# Substitutions in a minibinder against ribosomal RNA small subunit methyltransferase G

The target was ribosomal RNA small subunit methyltransferase G from Actinomycetes.

Target sequence: MFEDRLPVIRRYADLLAGPGTQRGLLGPREVERIWDRHLLNCGVLAPAIAARSTVCDVGSGAGLPGIVVAIARPDLRLTLLEPLLRRAEFLSEAVDVLELSNVEVVRSRAEDHSGAYDVVTARAVAPLSRLARVALGLCRPGGSVLAMKGERAAAELDEARPELAKLGVVESAIERLGEGLVPIPTTVVRLVAGEPKRRRPPGQGRNRRGGSGSARGV

Starting binder sequence: SLDELLKIQVLDNFDDVLEGKELAKDSKDKEEALDIVTMLFNEFSNAFLDYYDYLKEQIEETGDKYYTEQLNKVIEKYEELKKIFDDYVKKNS

Modelled complex:
């Protein structure tokens, strides 16, 4: 999974177990589960991301899955998005200590951040439909959202379908990653963003027409 | 020490809820803001339960009044934040 990056991911494990725990980002009982609940569980996302992709990790927290993916895939460009000061400070320190030149930390709410990323990752407990609203706003057309979910992934996807359609999702799937490779396989909901909404001719709700003024996009 | 570690986790997660609530005031997506504040409160509640369980064990094992005093303080912290959270949910749901 990490190969020649194993020393780097071991240093990240130490940061989680020490400063991360000391700052309340990881519970003391989670220290025993860092590898099978956090590092391996997040690491299985790395092969699912196309080469040299730009990736935004929304609500990155202690850096999961974002830092794990960044360590496993030095060819990716990661943005770790975290609005809370104490968490963003930990992320910046971790990126510096691990010398991750492919990672930037942005202290911002997702709704205040602008971007068009190839991939948006999240490991959050928010309902899928609300997570998708934020994450799809950060995807480029044809980009993907990879949402780490639990056993309710299928039910959440079914419940979210009307909202996902309104948000322009053109494909959705549930994927089990790392089955047979890691102790605890990861369930991921993958959403593919469609094209931006097409504009109507200016006679409705705004102005002007005739091959200009109504045009969409730019 | 484990006592200091668990106490810090309660206090830091308490502060995260307050920061999350402050950030929510000018959010354009009130449903998302409520989800985030709720998530932060759940993380605080887990930290509270971990420290609460530890303190109960120490009281039983040692009888030291220090742990009874800490238990009372952390219950007060929980009640303070629960009231703040419930008021926020009531206004924003």
């Amino acid at each position: 999974m990490f190969e020649d990056r194993l020393p780097v991911i071991r240093r990240y494990a130490d940061l989680l177990a020490g400063p991360g725990t000391q700052r309340g980002l990881l519970g003391p009982r989670e220290v025993e589960r860092i590898w099978d609940r956090h590092l391996l569980n997040c690491g299985v996302l790395a092969p699912a991301i196309a080469a040299r992709s730009t990736v935004c990790d929304v609500g990155s927290g202690a850096g999961l899955p974002g830092i794990v993916v960044a360590i496993a895939r030095p060819d990716l460009r990661l943005t770790l998005l975290e609005p809370l000061l104490r968490r963003a400070e930990f992320l910046s320190e971790a990126v510096d200590v691990l010398e991750l030149s492919n990672v930037e930390v942005v202290r911002s709410r997702a709704e205040d951040h602008s971007g068009a990323y190839d991939v948006v990752t999240a490991r959050a407990v928010a309902p899928l439909s609300r997570l998708a609203r934020v994450a799809l706003g950060l995807c480029r057309p044809g980009g993907s959202v990879l949402a780490m979910k639990g056993e309710r992934a299928a039910a959440e996807l079914d419940e979210a379908r009307p909202e996902l359609a309104k948000l322009g999702v053109v494909e959705s799937a549930i994927e089990r990653l790392g089955e047979g490779l890691v102790p605890i396989p990861t369930t991921v909901v993958r959403l593919v963003a469609g094209e931006p909404k097409r504009r109507r001719p200016p006679g409705q709700g705004r102005n002007r027409r005739g091959g200009s003024g109504s045009a969409r996009g730019v | 020490s484990l006592d200091e570690l668990l106490k810090i986790q309660v206090l830091d997660n308490f502060d995260d809820v307050l920061e999350g609530k402050e950030l929510a005031k000018d959010s354009k997506d009130k449903e998302e803001a409520l989800d985030i504040v709720t998530m932060l409160f759940n993380e605080f509640s887990n930290a509270f339960l971990d420290y609460y369980d530890y303190l109960k064990e120490q009281i039983e094992e040692t009888g030291d009044k220090y742990y009874t005093e800490q238990l009372n303080k952390v219950i007060e912290k929980y009640e303070e934040l629960k009231k703040i959270f419930d008021d926020y949910v009531k206004k924003n749901s």

None of these binders was made or assayed; all structures and binding effects are predictions.

## E19W

In the binder's first helix, E19 rested against target L84, hydrogen-bonded to the L85 backbone and formed a salt bridge with R107. Where E19W was made, predicted affinity fell steeply from that of the starting design, the current lead. The mutant could not be placed reliably on the target. Tryptophan probably sacrificed the carboxylate's polar interactions while adding awkward bulk.

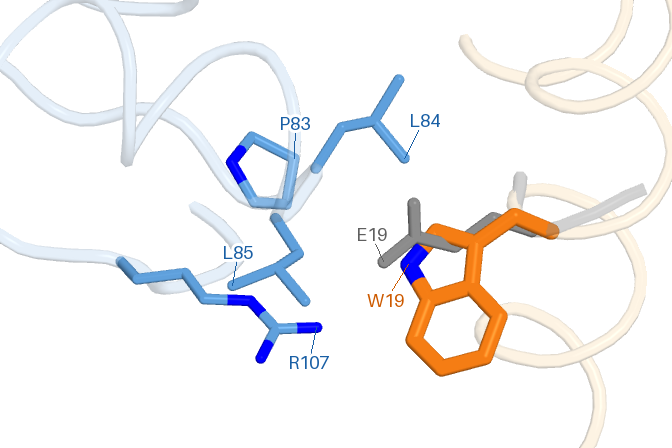
E19W with target P83, L84, L85 and R107, showing the old side chain in gray, the new in orange and target residues in blue. Dashes in these pictures mark polar contacts in a single prediction; some don't hold up in repeat predictions, and the text doesn't count them.

## L5Y

Binder L5, early in the first helix, lay against target T21 and Q22. With L5Y, the modeled association seemed to deteriorate. No dependable binding geometry emerged, so it can only be inferred that the aromatic ring was too large for this site.

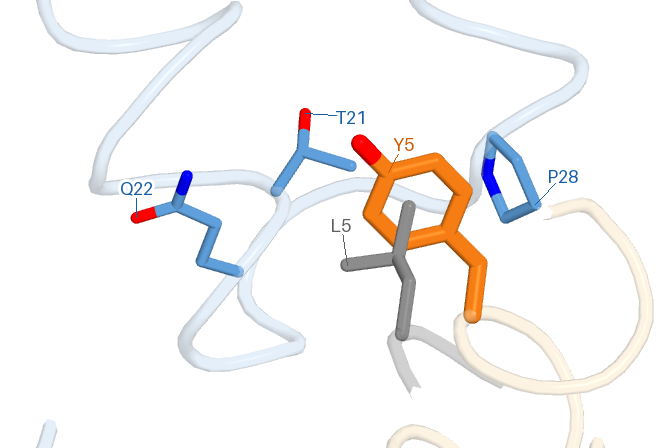
L5Y beside target T21, Q22 and P28.

## L5T

The same leucine, beside target T21 and Q22, was next replaced by the smaller threonine. Modeling suggested that the binder retained about the same affinity, and the lead kept L5. Threonine only grazed those residues; binder Q9 lost its hydrogen bond to the target L26 backbone, while binder D12 gained a backbone hydrogen bond with target R86. Close packing at position 5 appeared dispensable.

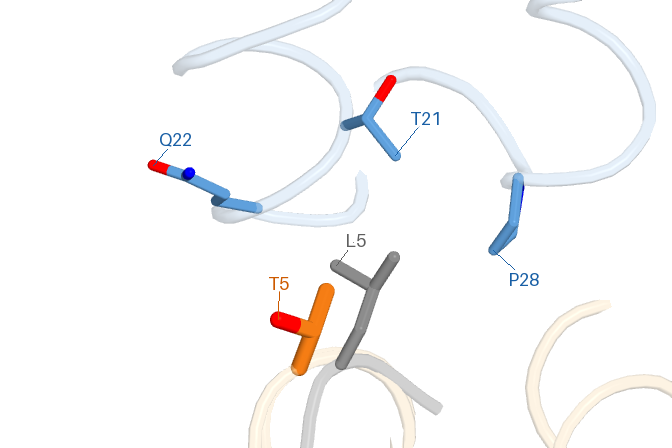
L5T beside target T21, Q22 and P28.

## E31L

In the binder's second helix, E31 leaned on target R130 and paired with the charge of R133. As a variant of the current lead, E31L was predicted to be a far weaker binder. Its position on the target was uncertain. A hydrocarbon side chain presumably made a poor partner for these arginines.

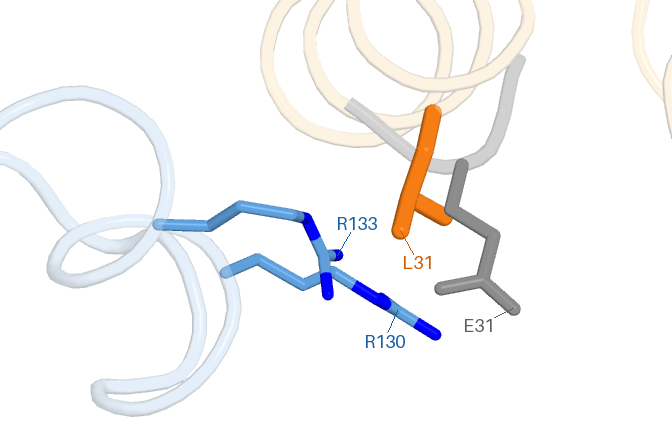
E31L laid onto the earlier design's pose, with target R130 and R133.

## E19D

This substitution shortened binder E19, the partner of target L84, L85 and R107, by a methylene group while keeping its charge. Where it was made, computed affinity dropped. No well-defined complex was obtained. Together with E19W, the result suggested that the site needed a carboxylate held at glutamate's length.

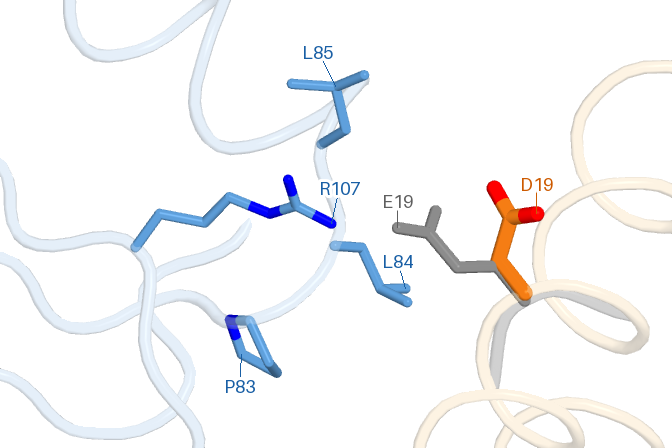
E19D with target P83, L84, L85 and R107.

## Q9W

Binder Q9, in the first helix, hydrogen-bonded to the backbone of target T21 and L26 and touched G24 and P28. With Q9W, the predicted association improved greatly, and this mutant became the current lead.

The indole lay along target loop residues G24, L26, G27 and P28, and binder E57 gained a salt bridge with target R29. Glycines leave the backbone accessible, and proline offers a nonpolar ring. A broad aromatic face probably gained more from covering this surface than glutamine had from hydrogen bonds, which must compete with water.

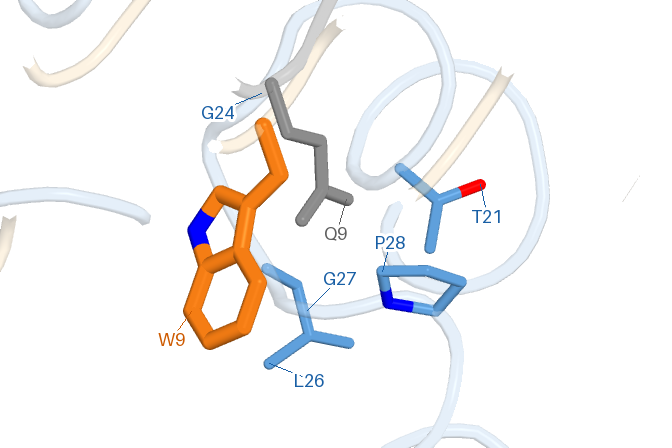
Q9W with target T21, G24, L26, G27 and P28.

## D29V

In the loop between the binder's first and second helices, D29 formed a salt bridge with target R133. Modeling suggested that, upon D29V, the W9 lead lost much of its affinity. The mutant had no trustworthy bound arrangement. As with E31L, removing an acidic partner of R133 was a likely cause, although branched valine may also have strained the loop.

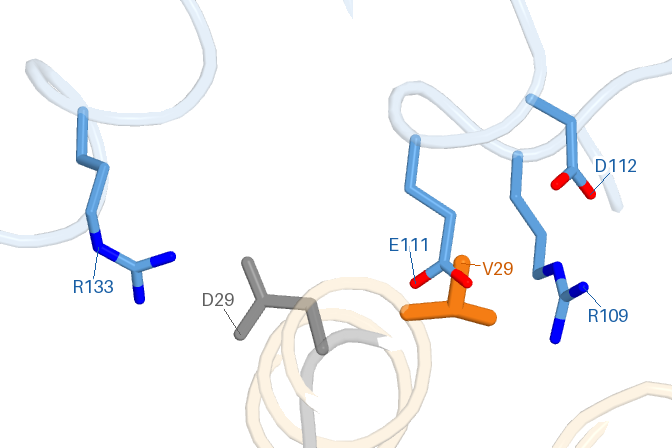
D29V laid onto the earlier design's pose, with target R109, E111, D112 and R133.

## S27A

Binder S27, in the same loop, hydrogen-bonded to target E111. As a variant of the current lead, S27A was a weaker binder in the predictions.

Alanine merely brushed target R109, and neighboring contacts rearranged. Backbone hydrogen bonds from binder L23 to target R109 and from binder K28 to target E111 disappeared. Binder D26 exchanged its salt bridge with R109 for a backbone hydrogen bond, while binder E32 paired with R109 and touched E111. The serine hydroxyl had apparently organized a network that the new contacts could not fully replace.

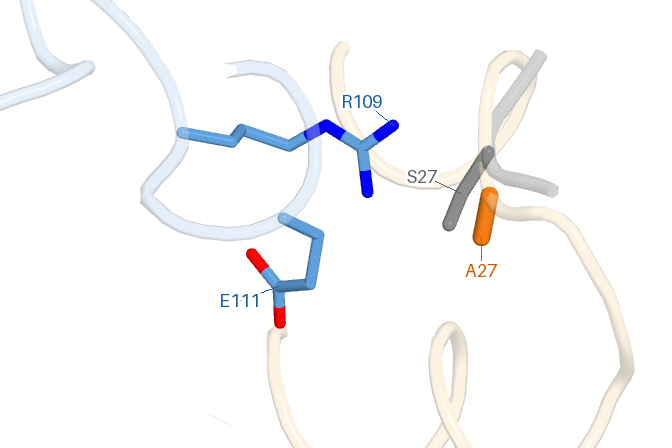
S27A beside target R109 and E111.

## W9Y

Binder W9 covered target G24, L26, G27 and P28. Where W9Y was made, predicted affinity was essentially preserved, and the lead kept tryptophan. Tyrosine covered the same residues, suggesting that an aromatic face mattered more than the particular ring system.

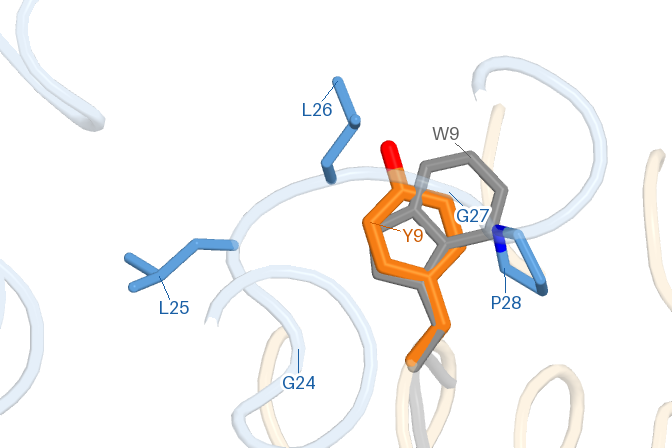
W9Y with target G24, L25, L26, G27 and P28.

## E32K

Binder E32, in the second helix, touched target V134 and lay near the like charge of target E111. With E32K, the modeled association deteriorated sharply.

Lysine found no lasting partner, and the binder shifted. Its D26 and D29 lost their salt bridges to target R109 and R133, respectively, and its K28 lost the backbone hydrogen bond to E111. The arginine-rich surroundings may have repelled lysine more than E111 attracted it.

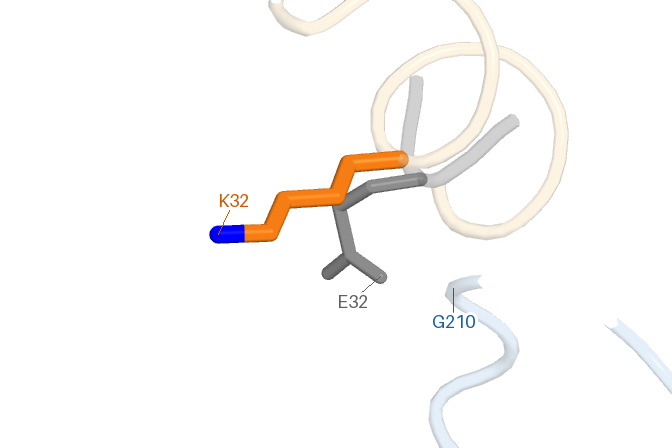
E32K with the old binder laid onto the new pose and target G210 drawn.

## E57K

Farther along the second helix, binder E57 had paired with target R29 since Q9W. Modeling suggested that, upon E57K, the binder roughly retained its affinity; the substitution was not carried forward. Lysine made no persistent contact with the target. The salt bridge therefore seemed to contribute little, which pointed to ring packing as the source of the Q9W gain.

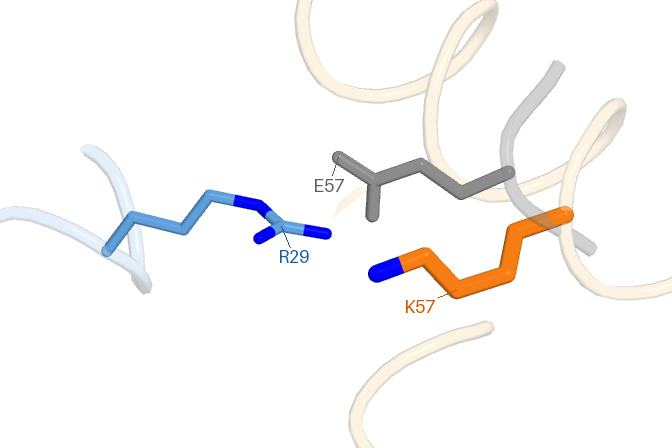
E57K with target R29.

## D12E

Binder D12, in the first helix, touched target R86 without forming a salt bridge. As a variant of the current lead, D12E was predicted to be a stronger binder, and it became the new lead, carrying both W9 and E12. Glutamate stayed against R86, formed a salt bridge with it and reached target G24. The extra length probably helped, though this mutant alone could not separate packing from charge pairing.

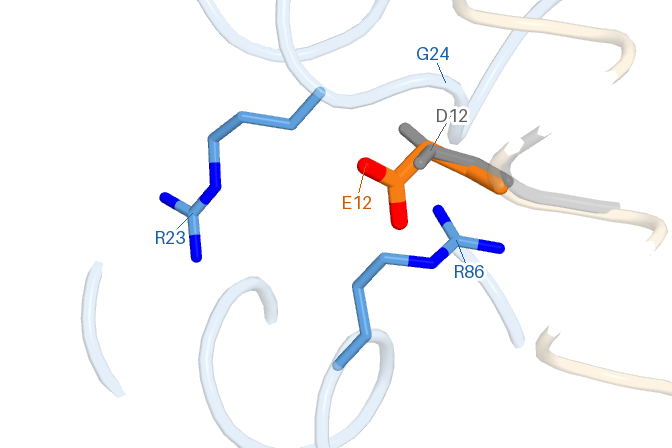
D12E with target R23, G24 and R86.

## I36V

Binder I36, in the second helix, had no consistent contact with the target. Where I36V was made, computed affinity was little changed, and the lead kept isoleucine. Valine also stayed clear of the target, so the missing methyl group presumably mattered little to recognition.

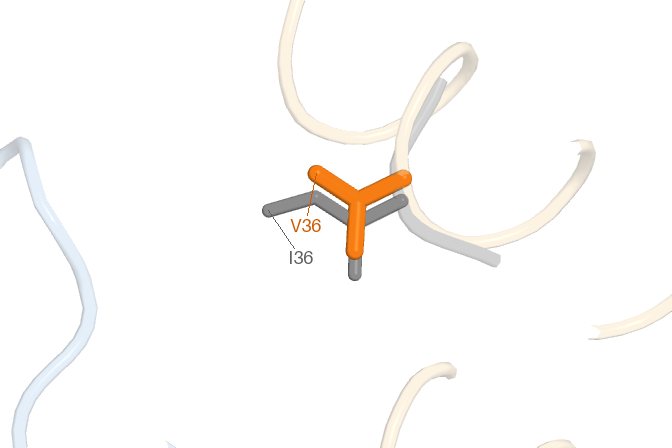
I36V, with no target residue near enough to be drawn.

## I8T

Binder I8, in the first helix, rested on target R23. With I8T, the predicted association seemed to hold, leaving the lead unchanged. Threonine made only glancing contact with target Q22, R23 and G24, suggesting that the isoleucine's packing had been of minor value.

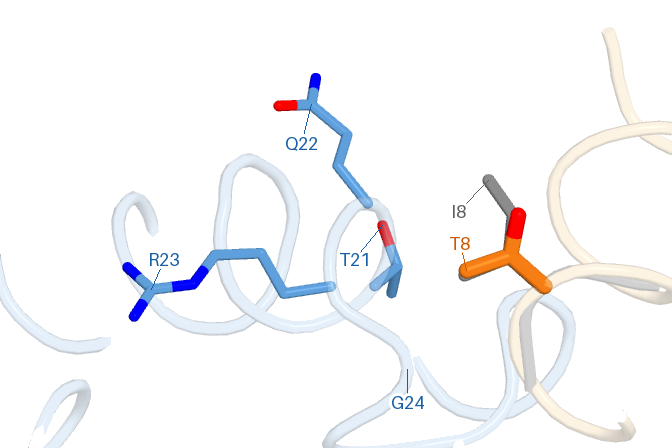
I8T with target T21, Q22, R23 and G24.

## I8V

The same isoleucine against target R23 was then trimmed to valine. Modeling suggested that the binder kept a similar affinity, and I8 again stayed in the lead. Valine maintained the R23 contact. Position 8 thus appeared to tolerate a smaller branched residue, whether polar or nonpolar.

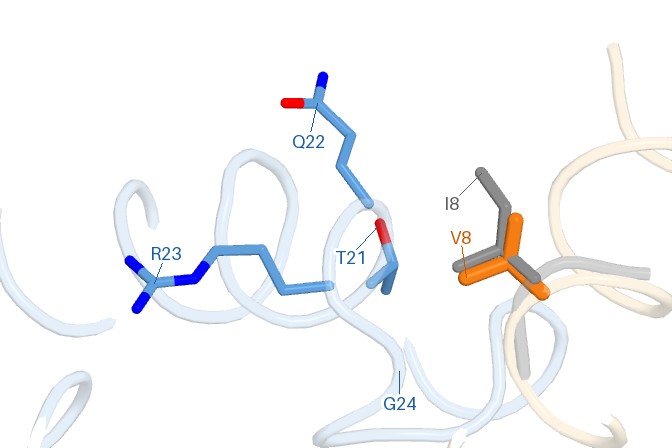
I8V with target T21, Q22, R23 and G24.

## E12Y

Binder E12 contacted target G24 and formed a salt bridge with R86. As a variant of the current lead, E12Y was predicted to bind about equally well and was not adopted. Tyrosine lay against target R23, G24 and R86, while binder N13 lost its hydrogen bond to the G24 backbone. A negative charge was evidently optional here: both glutamate and tyrosine spanned G24 and R86, and broader packing may have offset the lost polar interactions.

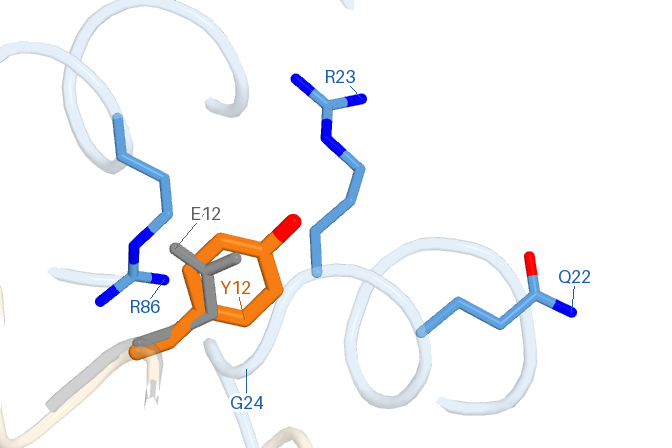
E12Y with target Q22, R23, G24 and R86.

## Q9W with D12E

The best design overall combined Q9W and D12E. It was predicted to bind far better than the starting design, through a confidently modeled interface.

Final binder sequence: SLDELLKIWVLENFDDVLEGKELAKDSKDKEEALDIVTMLFNEFSNAFLDYYDYLKEQIEETGDKYYTEQLNKVIEKYEELKKIFDDYVKKNS

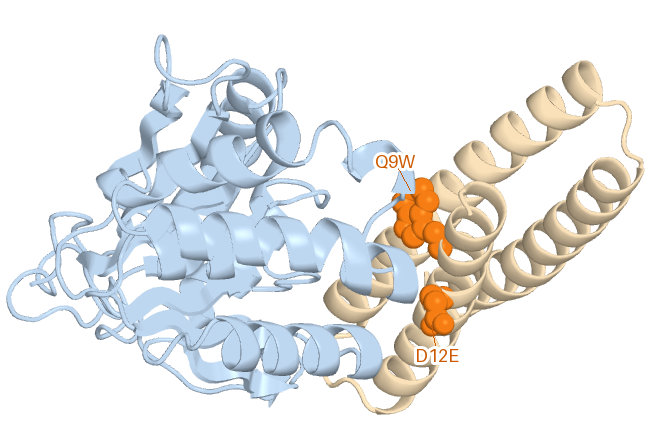
The final complex, with the target in pale blue, the binder in pale orange and side chains differing from the start as orange spheres.

## What the predictions favored

On the binder's first helix, the predictions favored tryptophan or tyrosine at position 9, covering the target loop from G24 to P28. Position 12 was best served by glutamate or tyrosine, long enough to touch both target G24 and R86. Position 19 called for glutamate, facing target L85 and R107.

In the binder's loop and second helix, they favored serine at 27 for target E111, acids at 29 and 31 for target R133, and keeping glutamate at 32. Binder D16, D35 and E43 also paired with target arginines but were never varied. Positions 8, 36 and 57 tolerated the substitutions tried, and position 5 accepted threonine.

The changes to avoid, by these predictions, were a bulky ring at binder position 5 or 19, a shorter acid at 19, loss of the hydroxyl at 27, hydrophobic replacements at 29 or 31, and a positive charge at 32.